# Mutating a nanobody against a halobacterial YcfA family protein

Target, a YcfA family protein from Halobacteria (possibly a single domain): MAKGTFSGKEIVKVMVNSGIYEWDRTNGDHAILRWEPPADHDSDARTVPVPLHDEVNMGTLRSIAEQAGAKDFDEFCAWIKRNR

Starting nanobody, numbered sequentially like the target: QVQLVESGGGLVQAGGSLRLSCAASGRNFRDYAMGWFRQAPGKEREIVGAIVQYLDITYYADSVRGRVTISRDYAQNTVYLQMNSLKPEDTAVYYCAAARRWSRLYRGNPDDIDYWGQGTQVTVSS

Here is the predicted structure of the unmutated complex.
Amino acid sequence: MAKGTFSGKEIVKVMVNSGIYEWDRTNGDHAILRWEPPADHDSDARTVPVPLHDEVNMGTLRSIAEQAGAKDFDEFCAWIKRNR
Amino acid sequence: QVQLVESGGGLVQAGGSLRLSCAASGRNFRDYAMGWFRQAPGKEREIVGAIVQYLDITYYADSVRGRVTISRDYAQNTVYLQMNSLKPEDTAVYYCAAARRWSRLYRGNPDDIDYWGQGTQVTVSS
């Protein structure tokens, strides 16, 4: 792939192994990742669907990063690449 | 291996503000979740707050919530703790901590923390 794409499995691996998101369930061809804030925390839980394709296109990757709370898309991608 | 060096502590009057810094060195600092802990004399070390790697997820202890902000500067390999509306009970040695897994910072055993700094003293006078 010309732009260093990732598989859905690679993205899920990194996000789950970080201890931030947990795999909640698989819904069709998507892994559903969830971050549950502590009970006394003031923020909402987050749910991030990740398609389990062998190659996740750039637009979908940007959407995953945004839903996960990434502050910088390039840094998010570098994080996945270093830890896949 | 990561090394953490805290700075910015000092004496401040109640109601004042202070900004602590934690400079990190070593490979792959960017892949660690970071936290701030504090220990008052005769007390157990307690979490102040934590920030995840790369995402906008933070945690703050109830005792400081609304008065502190954690931020990271990945270009400078530094984590900051901005403390406002300081109270005498905030007096403690403040430690920077790093962990590969976020959950080790706020739900885990302190013995599971990968790296600790040496601490910086904050003293809040009446």

All structures here were predicted, and every verdict on binding was computed from them rather than measured.

## p.Leu55Tyr and p.Asp56Glu

In the binder's CDR2 loop, Leu55 nestled among target Ile20, Tyr21, Ala68, Gly69, Ala70 and Phe76. Its neighbour Asp56 shared a backbone hydrogen bond with target Gly69 and touched Lys71. The mutant's predicted affinity sank below that of the parent sequence, the best design so far, and both mutations were dropped. No reliable binding pose emerged, although the larger side chains may have crowded this patch.

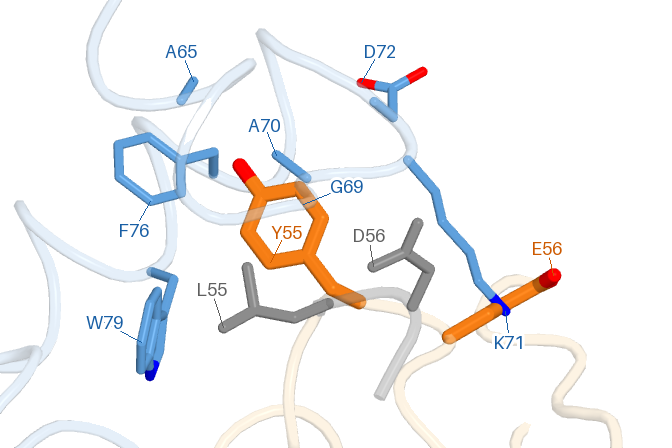
p.Leu55Tyr and p.Asp56Glu overlaid on the parent pose, with old side chains gray, new ones orange, and target residues including Gly69, Lys71 and Phe76 blue. Dashes in these pictures mark polar contacts in a single prediction; some don't hold up in repeat predictions, and the text doesn't count them.

## p.Gln53Arg and p.Tyr54Asp

Also in CDR2, Gln53 lay against target Ile20 and Trp79, while Tyr54 rested on target Glu75 and Trp79 and hydrogen-bonded to Arg82. This mutant was predicted to bind worse. Its placement was uncertain, but charged groups plausibly made poor partners for the tryptophan ring.

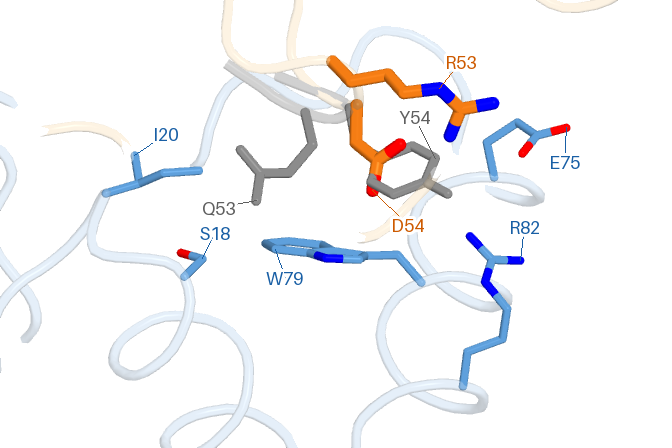
p.Gln53Arg and p.Tyr54Asp overlaid on the parent pose, near target Ile20, Glu75, Trp79 and Arg82.

## p.Arg101Phe and p.Arg107Lys

In CDR3, Arg101 hydrogen-bonded to the backbone of target Asn17, whereas Arg107 had no steady partner. The computed affinity trailed the parent's. The new contacts could not be established, though phenylalanine's side chain cannot donate that bond, which may have mattered.

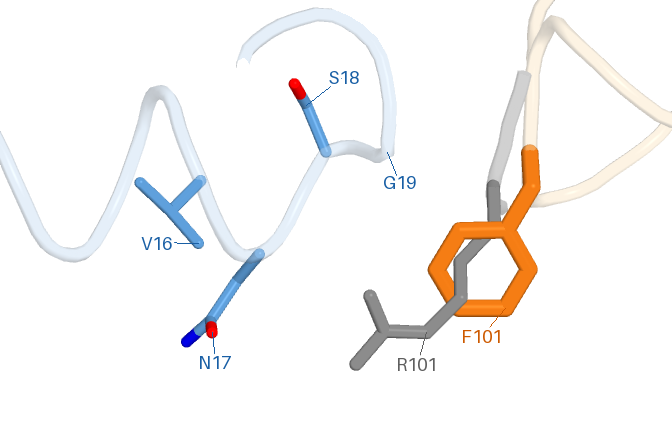
p.Arg101Phe beside target Val16, Asn17, Ser18 and Gly19.

## p.Val52Ile and p.Leu55Asp

Binder Val52 touched target Ile20, part of the largely nonpolar patch around binder Leu55. Predicted affinity fell below the parent's, and the complex was poorly defined. Burying aspartate's charge there would probably be costly, but neither mutation was tested alone.

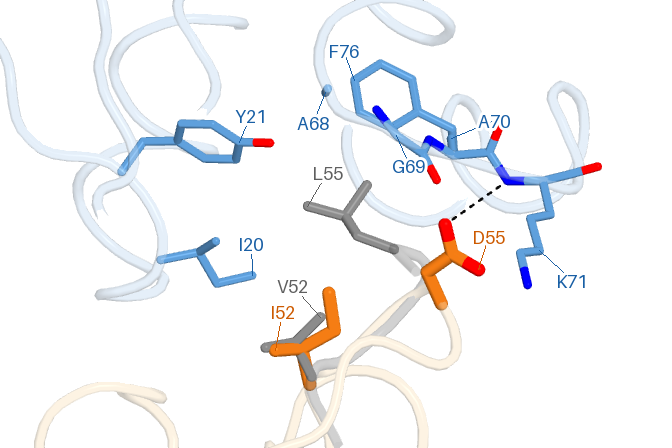
p.Val52Ile and p.Leu55Asp with target Ile20, Tyr21, Ala70 and Phe76.

## p.Trp102Arg

Trp102 in CDR3 covered target Ile20 and made a backbone hydrogen bond with Ser18. The mutant was expected to bind less well, and it had no dependable pose. A flexible, charged arginine presumably suited the isoleucine less than an aromatic ring did.

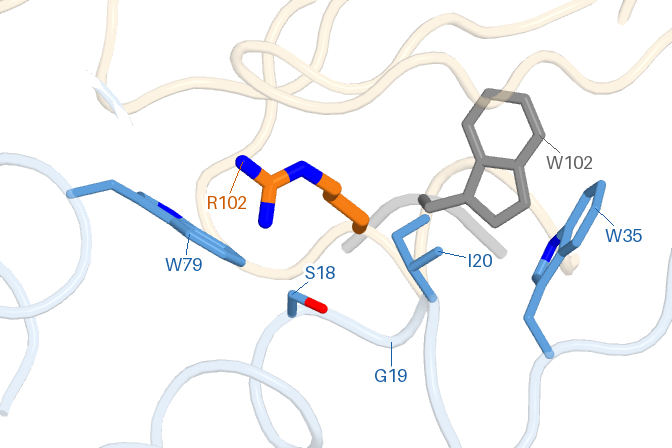
p.Trp102Arg near target Ser18, Gly19 and Ile20.

## p.Tyr54Gln and p.Trp102Leu

These mutations replaced the binder rings lying on target Trp79 and Ile20, respectively. The modelled affinity lagged behind the parent's. Without a trustworthy structure, the loss of broad, flat packing surfaces remained only a possible cause.

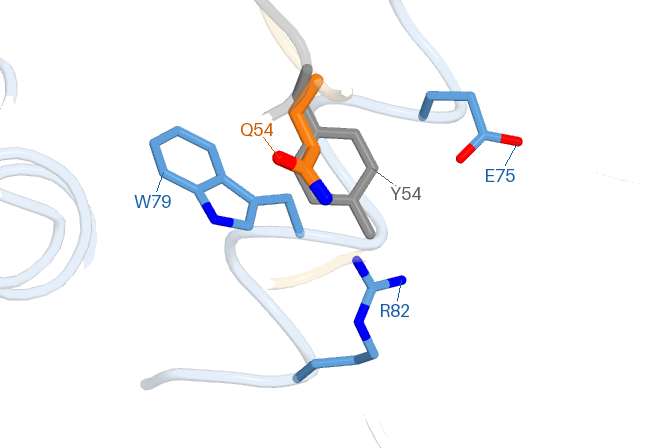
p.Tyr54Gln with target Glu75, Trp79 and Arg82.

## p.Asp31Thr and p.Arg107Lys

Asp31 in CDR1 formed a salt bridge with target Arg82 and a hydrogen bond with Asn83, while binder Arg107 made no lasting contact. Predicted affinity dropped below the parent's. The binding geometry was unresolved, but a neutral threonine could not have kept the salt bridge.

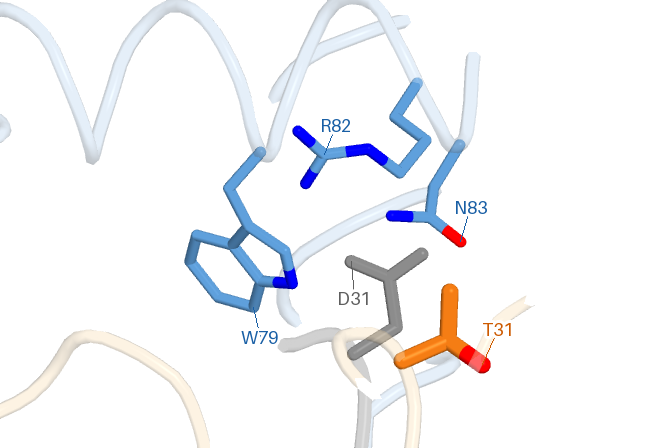
p.Asp31Thr beside target Trp79, Arg82 and Asn83.

## p.Arg30Asp

Arg30 in CDR1 made a salt bridge with target Glu75. The mutant was predicted to bind more weakly and could not be placed with confidence. Reversing the charge may have turned attraction into repulsion.

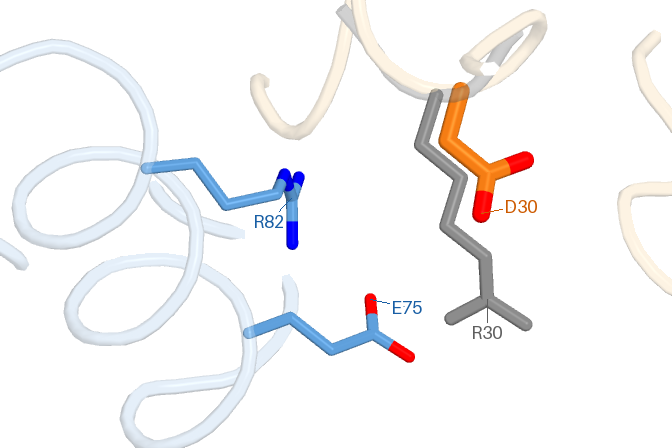
p.Arg30Asp near target Glu75 and Arg82.

## p.Asp31Asn

Binder Asp31, the partner of target Arg82 and Asn83, became an amide of similar shape. The computed affinity fell short of the parent's, again without a clear pose. Asparagine and threonine can both hydrogen-bond, so the missing negative charge was the likeliest shared cause. The starting nanobody was still the parent sequence.

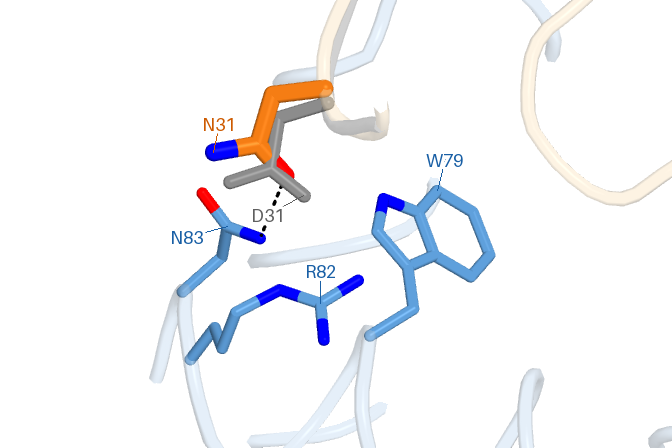
p.Asp31Asn with target Trp79, Arg82 and Asn83.

## p.Arg100Lys and p.Ser103Thr

In CDR3, Arg100 hydrogen-bonded to target Asn83, and Ser103 grazed target Gly19. Predicted affinity rose above the parent's, and both mutations were carried forward. Lys100 only brushed target Ser18, and Thr103 still grazed target Gly19, so the contacts did not explain the gain.

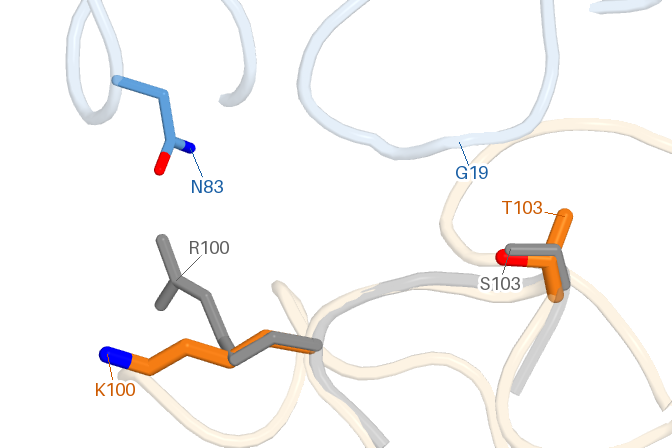
p.Arg100Lys and p.Ser103Thr with target Gly19 and Asn83.

## p.Gln53Pro and p.Trp102Tyr

Binder Gln53 leaned on target Ile20 and Trp79, and binder Trp102 now contacted only Ile20. This mutant was predicted to bind far better and became the parent sequence.

Pro53 scarcely reached the glutamine's partners, but binder Asp31 and Leu55 gained packing against target Trp79. Tyr102 lay across target Gly19 and Ile20 and restored the backbone bond to Ser18. Proline may have stiffened CDR2 in a useful shape, while tyrosine kept an aromatic face with less bulk. Their contributions could not be separated.

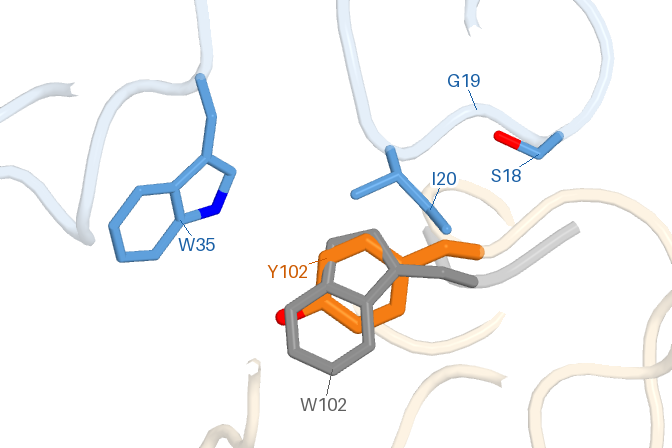
p.Trp102Tyr beside target Ser18, Gly19, Ile20 and Trp35.

## p.Asp56Thr and p.Thr103Leu

Binder Asp56 now formed a salt bridge with target Arg46 besides contacting Gly69 and Lys71, and binder Thr103 skimmed target Gly19. The modelled affinity trailed far behind the parent's.

Thr56 hydrogen-bonded to target Arg46 and Gly69, Leu103 pressed against target Gly19, and binder Thr58 and Tyr102 gained hydrogen bonds to target His41. These additions may not have repaid the lost charge pairing, although the leucine could also have been responsible.

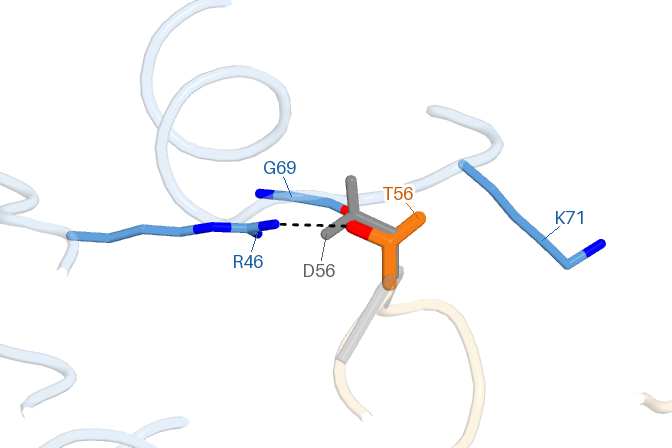
p.Asp56Thr with target Arg46, Gly69 and Lys71.

## p.Arg101His and p.Thr103Phe

Binder Arg101 still bonded to the backbone of target Asn17, with binder Thr103 just reaching target Gly19. Predicted affinity sank far below the parent's.

His101 made only glancing contact with target Asn17, Ser18 and Gly19. Phe103 gained a backbone bond to target Gly19, but binder Leu55 lost touch with target Trp79. As with the earlier phenylalanine at 101, losing arginine's long reach may have hurt. So might bulk at 103, shared with the preceding mutant.

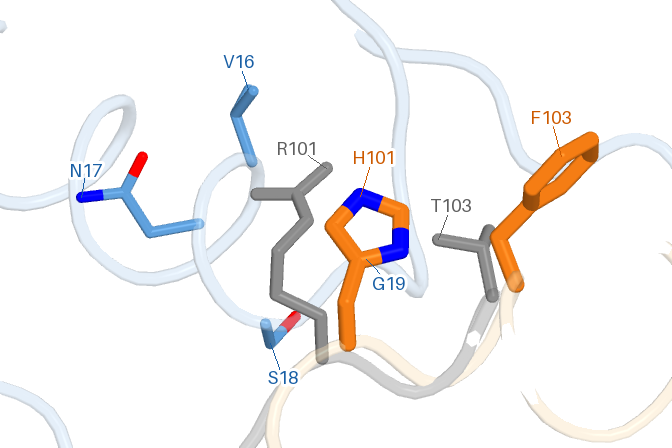
p.Arg101His and p.Thr103Phe near target Asn17, Ser18 and Gly19.

## p.Tyr54Phe

This mutation removed only the hydroxyl of binder Tyr54, which hydrogen-bonded to target Arg82. The mutant was expected to bind far worse. Phe54 kept the packing on target Glu75 and Trp79 and a backbone bond to Lys71. However, the Arg82 bond vanished, and binder Asp31 lost contact with target Trp79. The hydroxyl probably helped organize this corner of the interface.

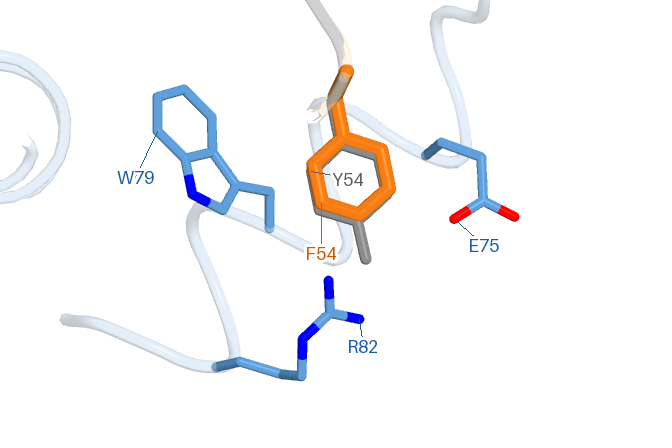
p.Tyr54Phe beside target Glu75, Trp79 and Arg82.

## p.Tyr54Ile and p.Leu55Ile

Binder Tyr54 engaged target Lys71, Glu75, Trp79 and Arg82, while Leu55 occupied the adjacent nonpolar patch. The computed affinity fell far short of the parent's, so the parent sequence again stayed unchanged.

Ile54 touched target Phe76 and Trp79 but lacked tyrosine's hydrogen bonds, and Ile55 no longer reached target Tyr21, Phe76 or Trp79. Isoleucine branches closer to the backbone than leucine, so a poorer fit may have compounded the missing hydroxyl.

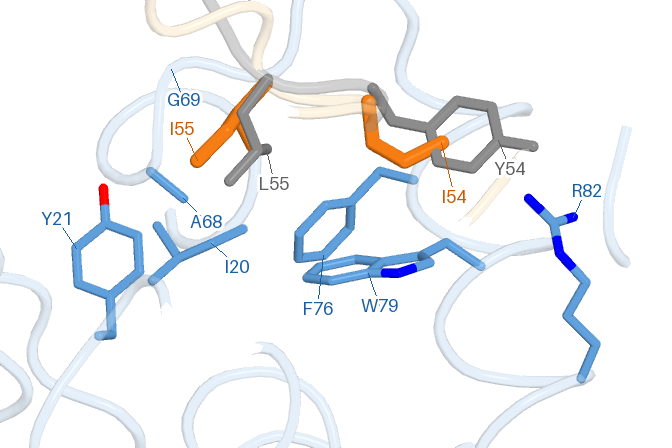
p.Tyr54Ile and p.Leu55Ile with target Ile20, Tyr21, Phe76, Trp79 and Arg82.

## p.Ala33Ser

Ala33 in CDR1 had no consistent contact with the target. The mutant was predicted to bind better, and the mutation was kept. Ser33 had no steady target partner either, leaving the gain unexplained by its contacts.

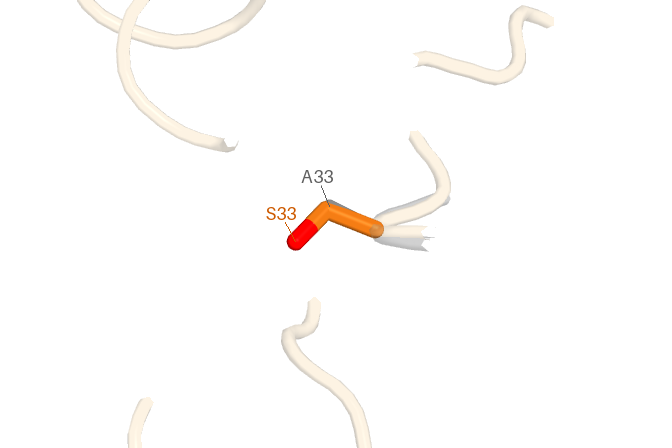
p.Ala33Ser, with no target residue close enough to draw.

## What the predictions favored

The best design carried p.Ala33Ser, p.Gln53Pro, p.Arg100Lys, p.Trp102Tyr and p.Ser103Thr. Its interface was confidently modelled, and it was predicted to bind far better than the starting nanobody.

Final sequence: QVQLVESGGGLVQAGGSLRLSCAASGRNFRDYSMGWFRQAPGKEREIVGAIVPYLDITYYADSVRGRVTISRDYAQNTVYLQMNSLKPEDTAVYYCAAAKRYTRLYRGNPDDIDYWGQGTQVTVSS

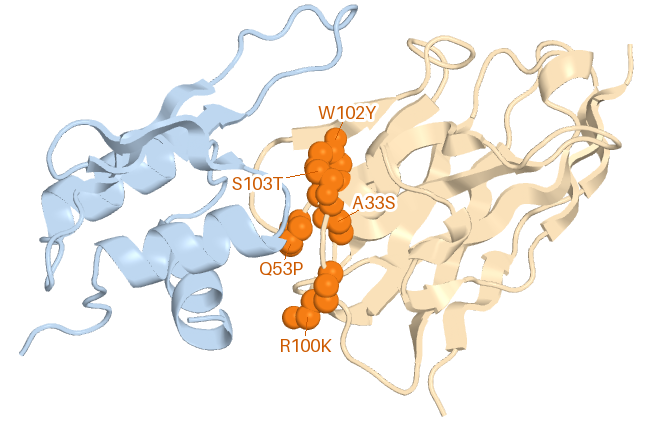
The final complex, with the target pale blue, the binder pale orange and the mutated side chains as orange spheres.

The predictions favored a CDR2 with tyrosine at 54, offering a ring to target Trp79 and a hydroxyl to Arg82, and leucine at 55 for the patch around target Ile20 and Phe76. In CDR3, they favored an aromatic residue at 102 over target Ile20, best as tyrosine together with proline at 53.

Around this core, they favored aspartates at binder positions 31 and 56, facing target Arg82 and Arg46, and arginine at 101 to reach the backbone of target Asn17. Arginine also outperformed aspartate at 30, although in the final model it lay beside target Arg82, a like charge, without its original salt bridge.

The changes to avoid were removing the hydroxyl at 54, neutralizing either aspartate, putting charge at 54, 55 or 102, and placing large side chains at 103. The evidence was cleanest at binder positions 30, 31, 33, 54 and 102, where mutations were tested singly.